The starting design was a 66-residue minibinder that laid two helices against a carrier domain-containing protein from Actinomycetes. Nothing was measured in a lab: every structure and outcome here is a computed prediction.

Target sequence: MHTWDQRFESLLRAVLHDLPDDQQLTADLDTRAAGLTSLAAVDLLLNIEAAYGISIPEDLLKFESFRTPGALWSLVSLVVDRAADTDIANR

Starting design: NESIEEVLERIVRLIERFLKEIEEEEERREEEGEEEEEEAEEIADMIAFAIAMVAWIIIKAMRNNQ

The predicted pose of the binder on its target:
Amino acid sequence: MHTWDQRFESLLRAVLHDLPDDQQLTADLDTRAAGLTSLAAVDLLLNIEAAYGISIPEDLLKFESFRTPGALWSLVSLVVDRAADTDIANR
Amino acid sequence: NESIEEVLERIVRLIERFLKEIEEEEERREEEGEEEEEEAEEIADMIAFAIAMVAWIIIKAMRNNQ
């Protein structure tokens, strides 16, 4: 089972204003029910890109990418893995 | 640096993809017999996220062109 790191956890919790601090951030949590707004999603994406040193291609974004933490992490990790593979190919 | 035309092309492509997702969601909900009020709420959320993603593209383009 893949889990995200503390960076992702902290960034996501910062925009889930209705998620209590003592409630577990699960992969299938409904992010809208936890308070994620469309405006906050913009800030979240920008902060993720800065924290992981990536640029998420907009072609990979789907509505489902934001529905749960698991879906968002899958997108982020895919982009991180693609950046790592590109570095290997350029050696 | 990206030109204005290149940024607009990215925006148009994103909008087209999200509109397709919205159409697919509408078809799925109609096939499942979802209540009209619940469907309208979900579609409104999808539109709001599409608009937010357009803003995200613009913000990134502005930062890259500085």

The binder's second helix made most of the contact. Its Phe49, Met53 and Trp56 covered a hydrophobic stretch of the target that included Leu45, Leu46, Leu61, Phe63 and Phe66, while its Asp45 and Lys60 formed salt bridges with the target's Arg32 and Glu49. The first helix ran alongside target residues Glu58 to Phe63, with the binder's Arg10 paired to Glu58.

## Variant 1: L14F/W56F

L14F/W56F was expected to improve binding, and it became the working design. The binder's Phe56 gave up tryptophan's hydrogen bond to the target's Glu49, but kept Leu45, Leu46 and Leu61 and added Val42. A smaller, wholly nonpolar ring may suit that greasy surface, though the two mutations were not tested apart. On the first helix, Phe14 only grazed the target's Glu58 and Leu61.

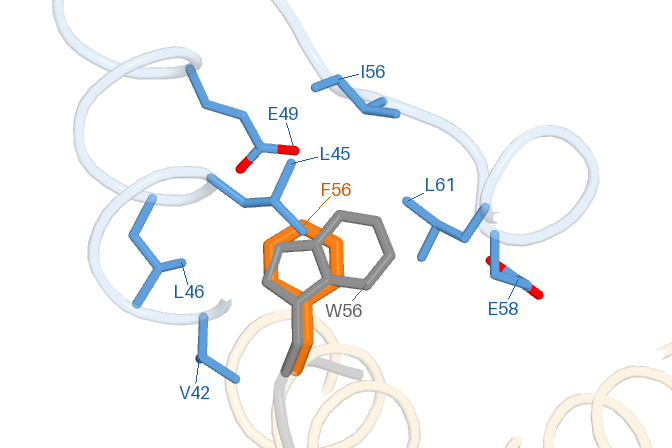
W56F among target residues Val42, Leu45, Leu46, Glu49 and Leu61, with the old side chain gray, the new one orange and the target's residues blue. These views use one predicted model apiece and draw its polar contacts as dashes; the text goes by what most predictions agree on, which may be fewer bonds.

## Variant 2: M46Q/F49D

For M46Q/F49D, the call was much weaker predicted binding. The binder's Phe49 had rested against the target's Lys62, Phe63 and Phe66. Aspartate traded that for a salt bridge with Arg32 and a hydrogen bond to Ser38, while the binder's Gln46 retained little of methionine's contact with Phe63. The new polar bonds apparently could not make up for the lost hydrophobic cover.

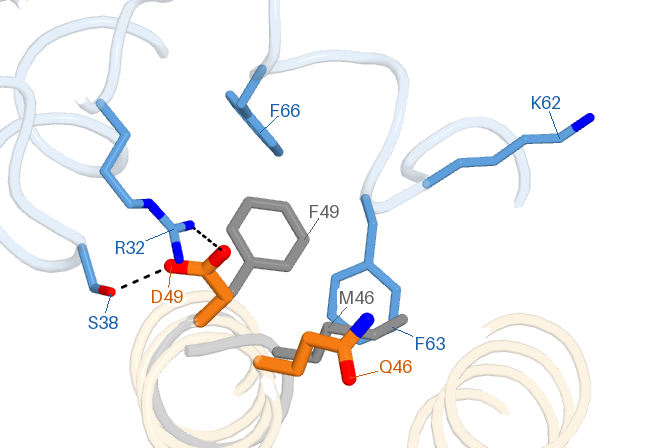
F49D and M46Q with the target's Arg32, Ser38, Lys62, Phe63 and Phe66.

## Variant 3: R17P/F18L/A48I/F56L

Following R17P/F18L/A48I/F56L, the target was predicted to be bound less well than by the working design. The binder's Leu56 no longer reached the target's Glu49 or Leu61, its Leu18 lost Phe63, and its Ile48 remained peripheral. Proline removed a salt bridge to the target's Asp59 and may also have strained the first helix.

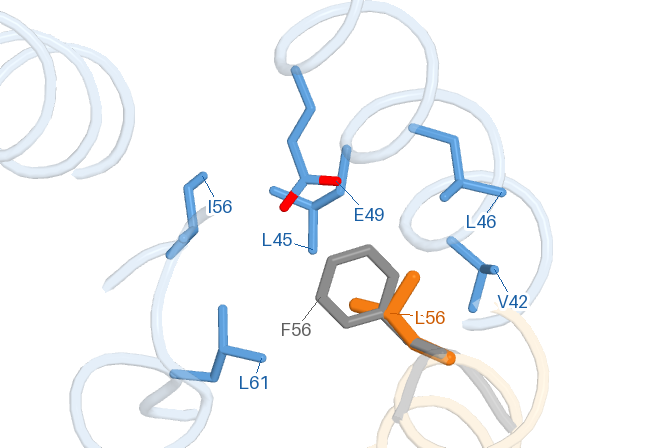
F56L beside the target's Val42, Leu45, Leu46, Glu49 and Leu61.

## Variant 4: F18Q/E42I

F18Q/E42I was expected to strengthen binding and was carried forward. The binder's Gln18 let go of the target's Phe63, and its Ile42 gave up salt bridges to Arg32 and Arg67. The only gain was that the binder's Phe49 now reached the target's Leu61, so the contacts do little to explain the improvement.

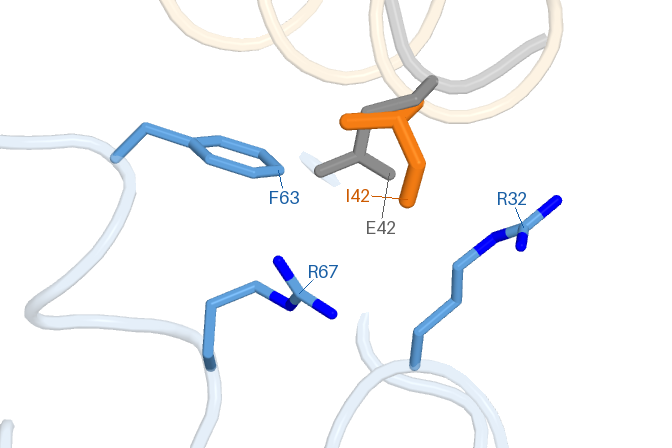
E42I near the target's Arg32, Phe63 and Arg67.

## Variant 5: R17K/F49K

The prediction for R17K/F49K was weaker binding. The binder's Lys17 did not keep arginine's salt bridge with the target's Asp59. Its Lys49 lay against Leu36, Ala41 and Phe63, leaving Leu61, Lys62 and Phe66 behind. A flexible chain with a charged tip is probably a poor substitute for a ring on this patch.

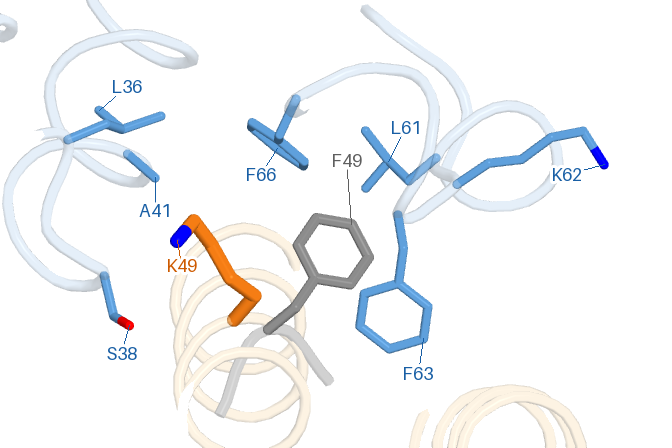
F49K with the target's Leu36, Ala41, Leu61, Phe63 and Phe66.

## Variant 6: A48T/I57N

With A48T/I57N, the modelled hold on the target was far weaker. The binder's Thr48, like alanine, hardly met the target's Ser38. Its Ile57 had leaned on the target's Glu58, which asparagine only brushed, and contacts to Ser38, Val42 and Asp59 slipped elsewhere. Both new residues favor helices less than those they replaced, which may have unsettled the fit.

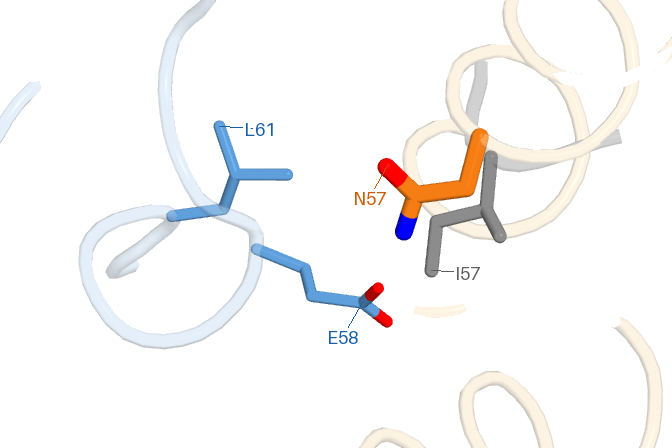
I57N next to the target's Glu58 and Leu61.

## Variant 7: R10N/I42E

R10N/I42E was expected to weaken binding sharply. The binder's Asn10 still touched the target's Glu58 but could not form a salt bridge, and its Arg17 lost the bridge to Asp59. Restoring the binder's Glu42 recovered the pairing with the target's Arg32 and Arg67, but also put a negative charge near Glu64, where repulsion may have offset the benefit.

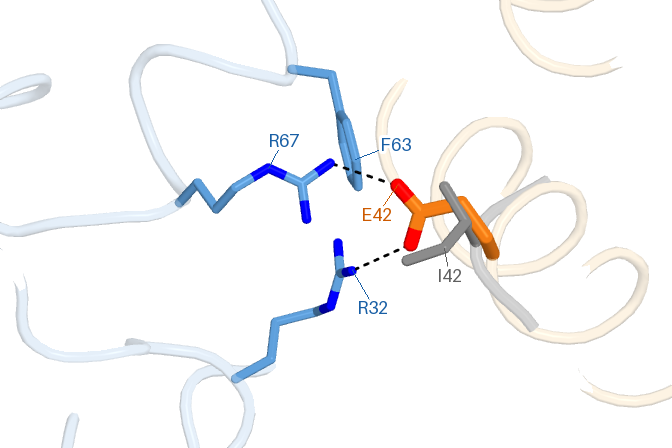
I42E facing the target's Arg32, Phe63 and Arg67.

## Variant 8: R10H/I42E

For R10H/I42E, the computed call was much worse binding. The binder's His10 hydrogen-bonded to the target's Glu58, but histidine is shorter than arginine and mostly uncharged. The binder's Glu42 behaved as before, and the bridge to the target's Asp59 vanished again. Since this variant and the previous one shared I42E, the cost of losing Arg10 could not be separated out.

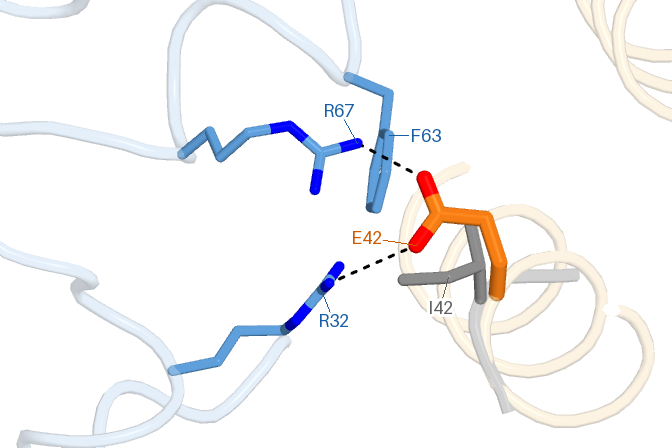
I42E with target residues Arg32, Phe63 and Arg67.

## Variant 9: Q18D/E21K/F49I/I57L

After Q18D/E21K/F49I/I57L, the target was predicted to be bound far less tightly. The binder's Ile49 kept the target's Phe63 and Phe66 but lost Leu61, Lys62 and the backbone hydrogen bond to Ser38. The binder's Asp18 and Lys21 settled against Phe63, and its Leu57 added Leu61. Hydrophobicity alone may not be enough at position 49, although bringing charges up to an aromatic ring could also have hurt.

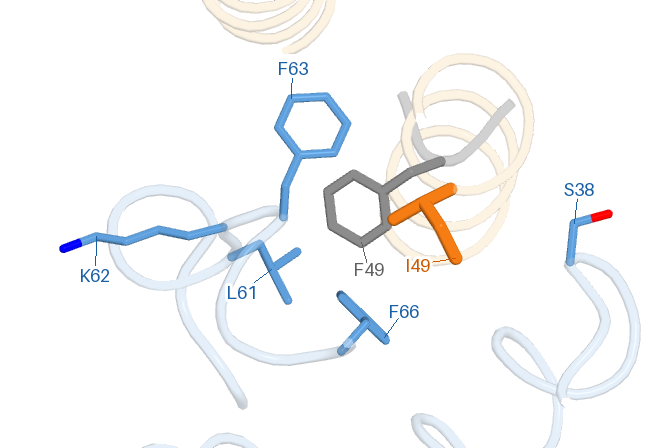
F49I among the target's Ser38, Leu61, Lys62, Phe63 and Phe66.

## Variant 10: R17K/M53F

R17K/M53F was expected to leave binding about as it was, so the working design stayed. The binder's Phe53 lost the target's Val42 but spread onto Lys62, Phe63 and Phe66, while its Phe49 shifted toward Leu36, Thr37 and Ser38. The two rings seem to have shared out the surface to no net advantage. The binder's Lys17 swapped the salt bridge with the target's Asp59 for a hydrogen bond to that residue's backbone.

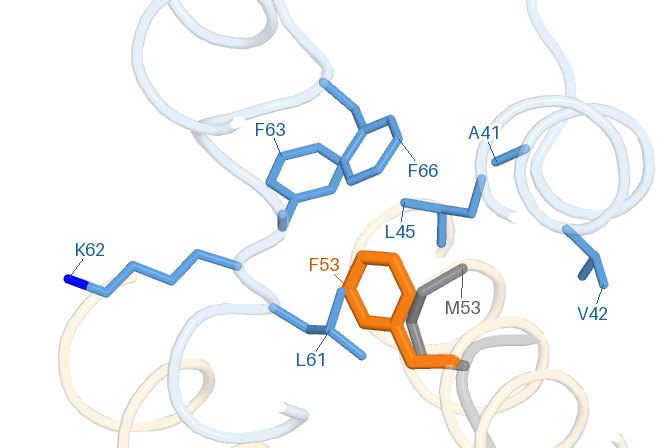
M53F with the target's Val42, Leu45, Leu61, Phe63 and Phe66.

## Variant 11: E21S/D45T/M46H/F56Y

The predicted verdict on E21S/D45T/M46H/F56Y was much poorer binding. The binder's Tyr56 kept the phenylalanine contacts and added hydrogen bonds to the target's Glu49 and the backbone of Ile56. The binder's Thr45 lost the salt bridge to Arg32, its His46 stayed on Phe63, and its Ser21 had no lasting contact. Extra polarity beside hydrophobic patches may have been costly, but the contacts point to no single cause.

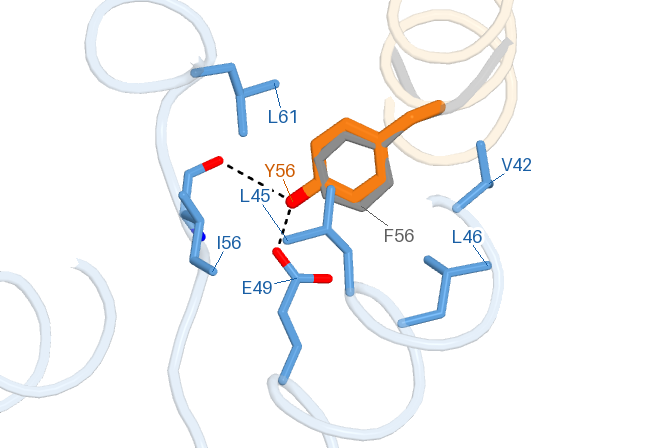
F56Y beside the target's Leu45, Leu46, Glu49, Ile56 and Leu61.

## Variant 12: R10I/A48F/F56Y/K60R

Following R10I/A48F/F56Y/K60R, the target was expected to be held much more weakly. The binder's Ile10 lost the salt bridge to the target's Glu58. Its Arg60 took up that partner, abandoning lysine's bonds to Glu49 and Ser55. The binder's Tyr56 again hydrogen-bonded to Glu49, and even a bulky Phe48 only skimmed the target's Ser38. The original arrangement, with a separate positive charge for each glutamate, may have fitted better.

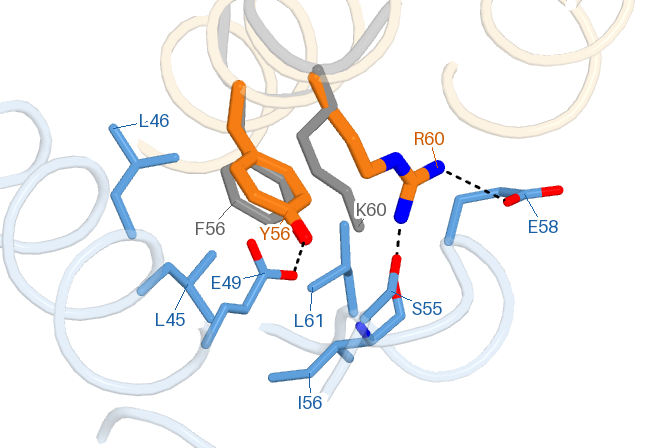
F56Y and K60R with the target's Glu49, Ser55, Ile56 and Glu58.

## Variant 13: E39V/E41D/D45A/M62V

E39V/E41D/D45A/M62V was expected to improve binding and became the new working design. The binder's Glu41 and Asp45 both gave up salt bridges to the target's Arg32, while Ala45 stayed against Phe63. Binder positions 39 and 62 made no lasting target contact before or after. Removing a charge beside Phe63 may have helped, as may alanine's preference for helices, but no mutation can be credited alone.

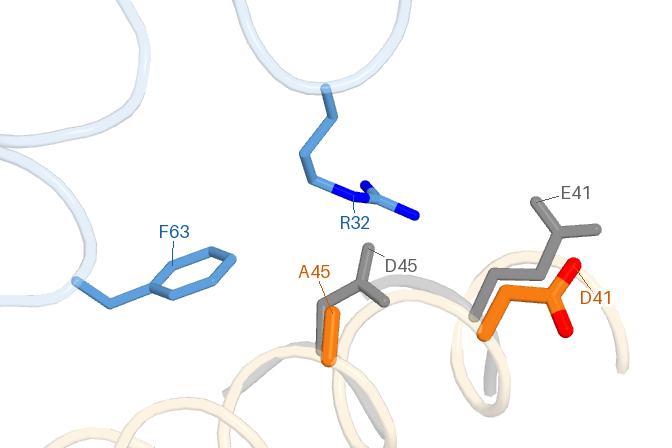
D45A and E41D near the target's Arg32 and Phe63.

## Variant 14: R17G/E30R

For R17G/E30R, the call was no real difference in predicted binding, and it was not kept. Glycine erased the binder's salt bridge with the target's Asp59, while binder position 30 stayed off the interface. The binder's Gln18 picked up a hydrogen bond to the backbone of the target's Leu61. The Asp59 bridge therefore looked dispensable, although it had disappeared in several poorer variants.

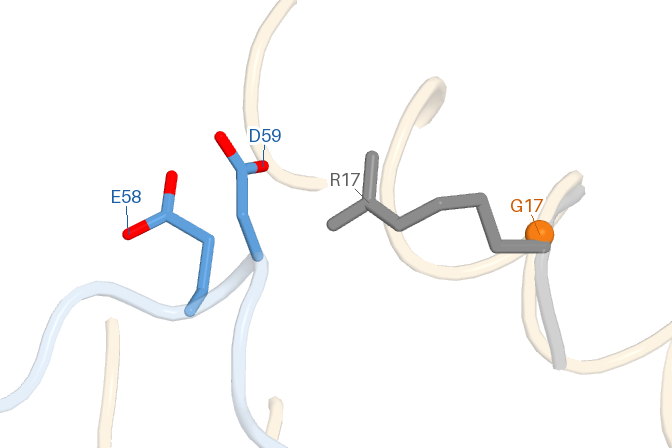
R17G beside the target's Glu58 and Asp59.

## Variant 15: F14Y/A45W/F49S/I57L

With F14Y/A45W/F49S/I57L, modelled binding fell far below that of the working design. The binder's Ser49 hydrogen-bonded to the target's Ser38 but lost Leu61, Lys62 and Phe66, and its Trp45 lay against Arg32 instead of Phe63. The binder's Tyr14 added a hydrogen bond to the backbone of the target's Leu61, a residue that Leu57 also reached. These additions probably could not replace the ring at position 49.

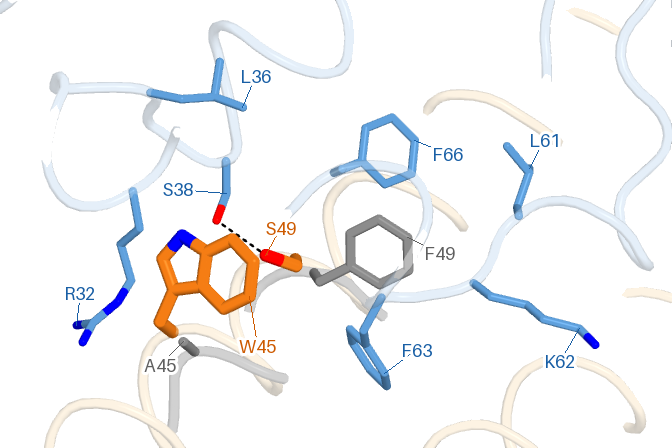
F49S and A45W with the target's Arg32, Ser38, Leu61, Phe63 and Phe66.

## Variant 16: E21D/I57M

E21D/I57M was expected to leave binding essentially unchanged, and the working design stood. The binder's Met57 leaned on the target's Glu58 just as isoleucine had, and its Asp21 lost only a glancing contact with Lys62. Both swaps preserved the side chain's character, which likely explains the tolerance.

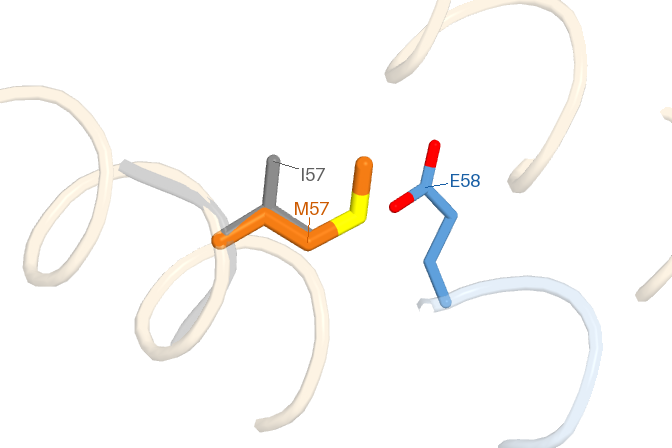
I57M against the target's Glu58.

## Variant 17: M53R/F56Y

The computed call on M53R/F56Y was far weaker binding. The binder's Arg53 hydrogen-bonded to the backbone of the target's Leu61 but lost methionine's contacts with Val42 and Leu45. Its Tyr56 again bonded to the target's Glu49 and the backbone of Ile56. A charge in the middle of the hydrophobic surface was a plausible cause, though tyrosine may have contributed, since every variant containing it did badly.

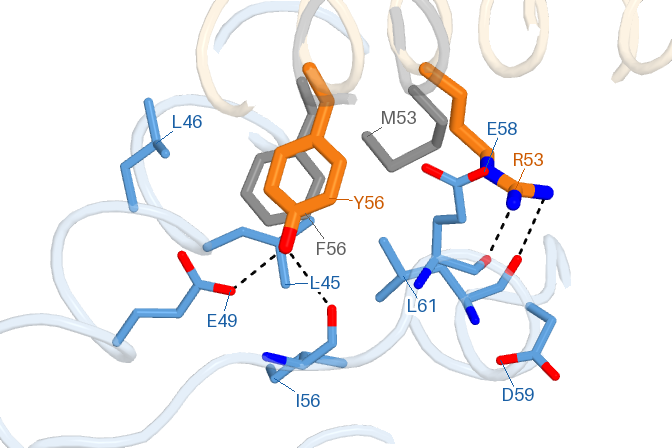
F56Y and M53R among the target's Leu45, Leu46, Glu49, Ile56 and Leu61.

## What this target wants

The best design was variant 13, which combined L14F/W56F, F18Q/E42I and E39V/E41D/D45A/M62V. It was predicted to bind far better than the start, with a confidently modelled interface.

Final design: NESIEEVLERIVRFIERQLKEIEEEEERREEEGEEEEEVADIIAAMIAFAIAMVAFIIIKAVRNNQ

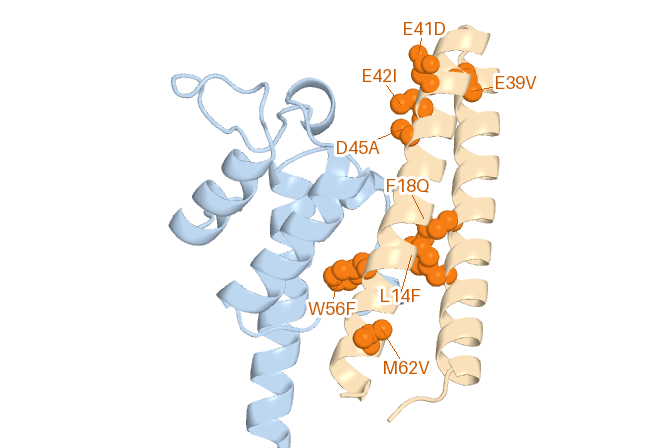
The whole final complex, with the target pale blue, the binder pale orange and side chains that differ from the start as orange spheres.

The predictions favor a hydrophobic stripe along the binder's second helix: Phe49 over the target's Leu61, Phe63 and Phe66, methionine or phenylalanine at 53 against Leu45 and Leu61, and Phe56 over Val42, Leu45 and Leu46. Around it, they favor the binder's Ala45 and Met46 beside the target's Phe63, with Phe14 and isoleucine or methionine at 57 against Glu58. At the rim, the best design kept Arg10 paired with the target's Glu58 and Lys60 with Glu49, while the binder's Arg17 appeared optional.

The predictions argue against replacing the binder's Phe49 or Arg10, putting a charge at 53, or using tyrosine at 56, although each of these was only tried alongside other mutations. They also gave no reward for acidic residues reaching toward the target's Arg32. Above all, they favor keeping the hydrophobic surface covered over trading that cover for extra hydrogen bonds or salt bridges.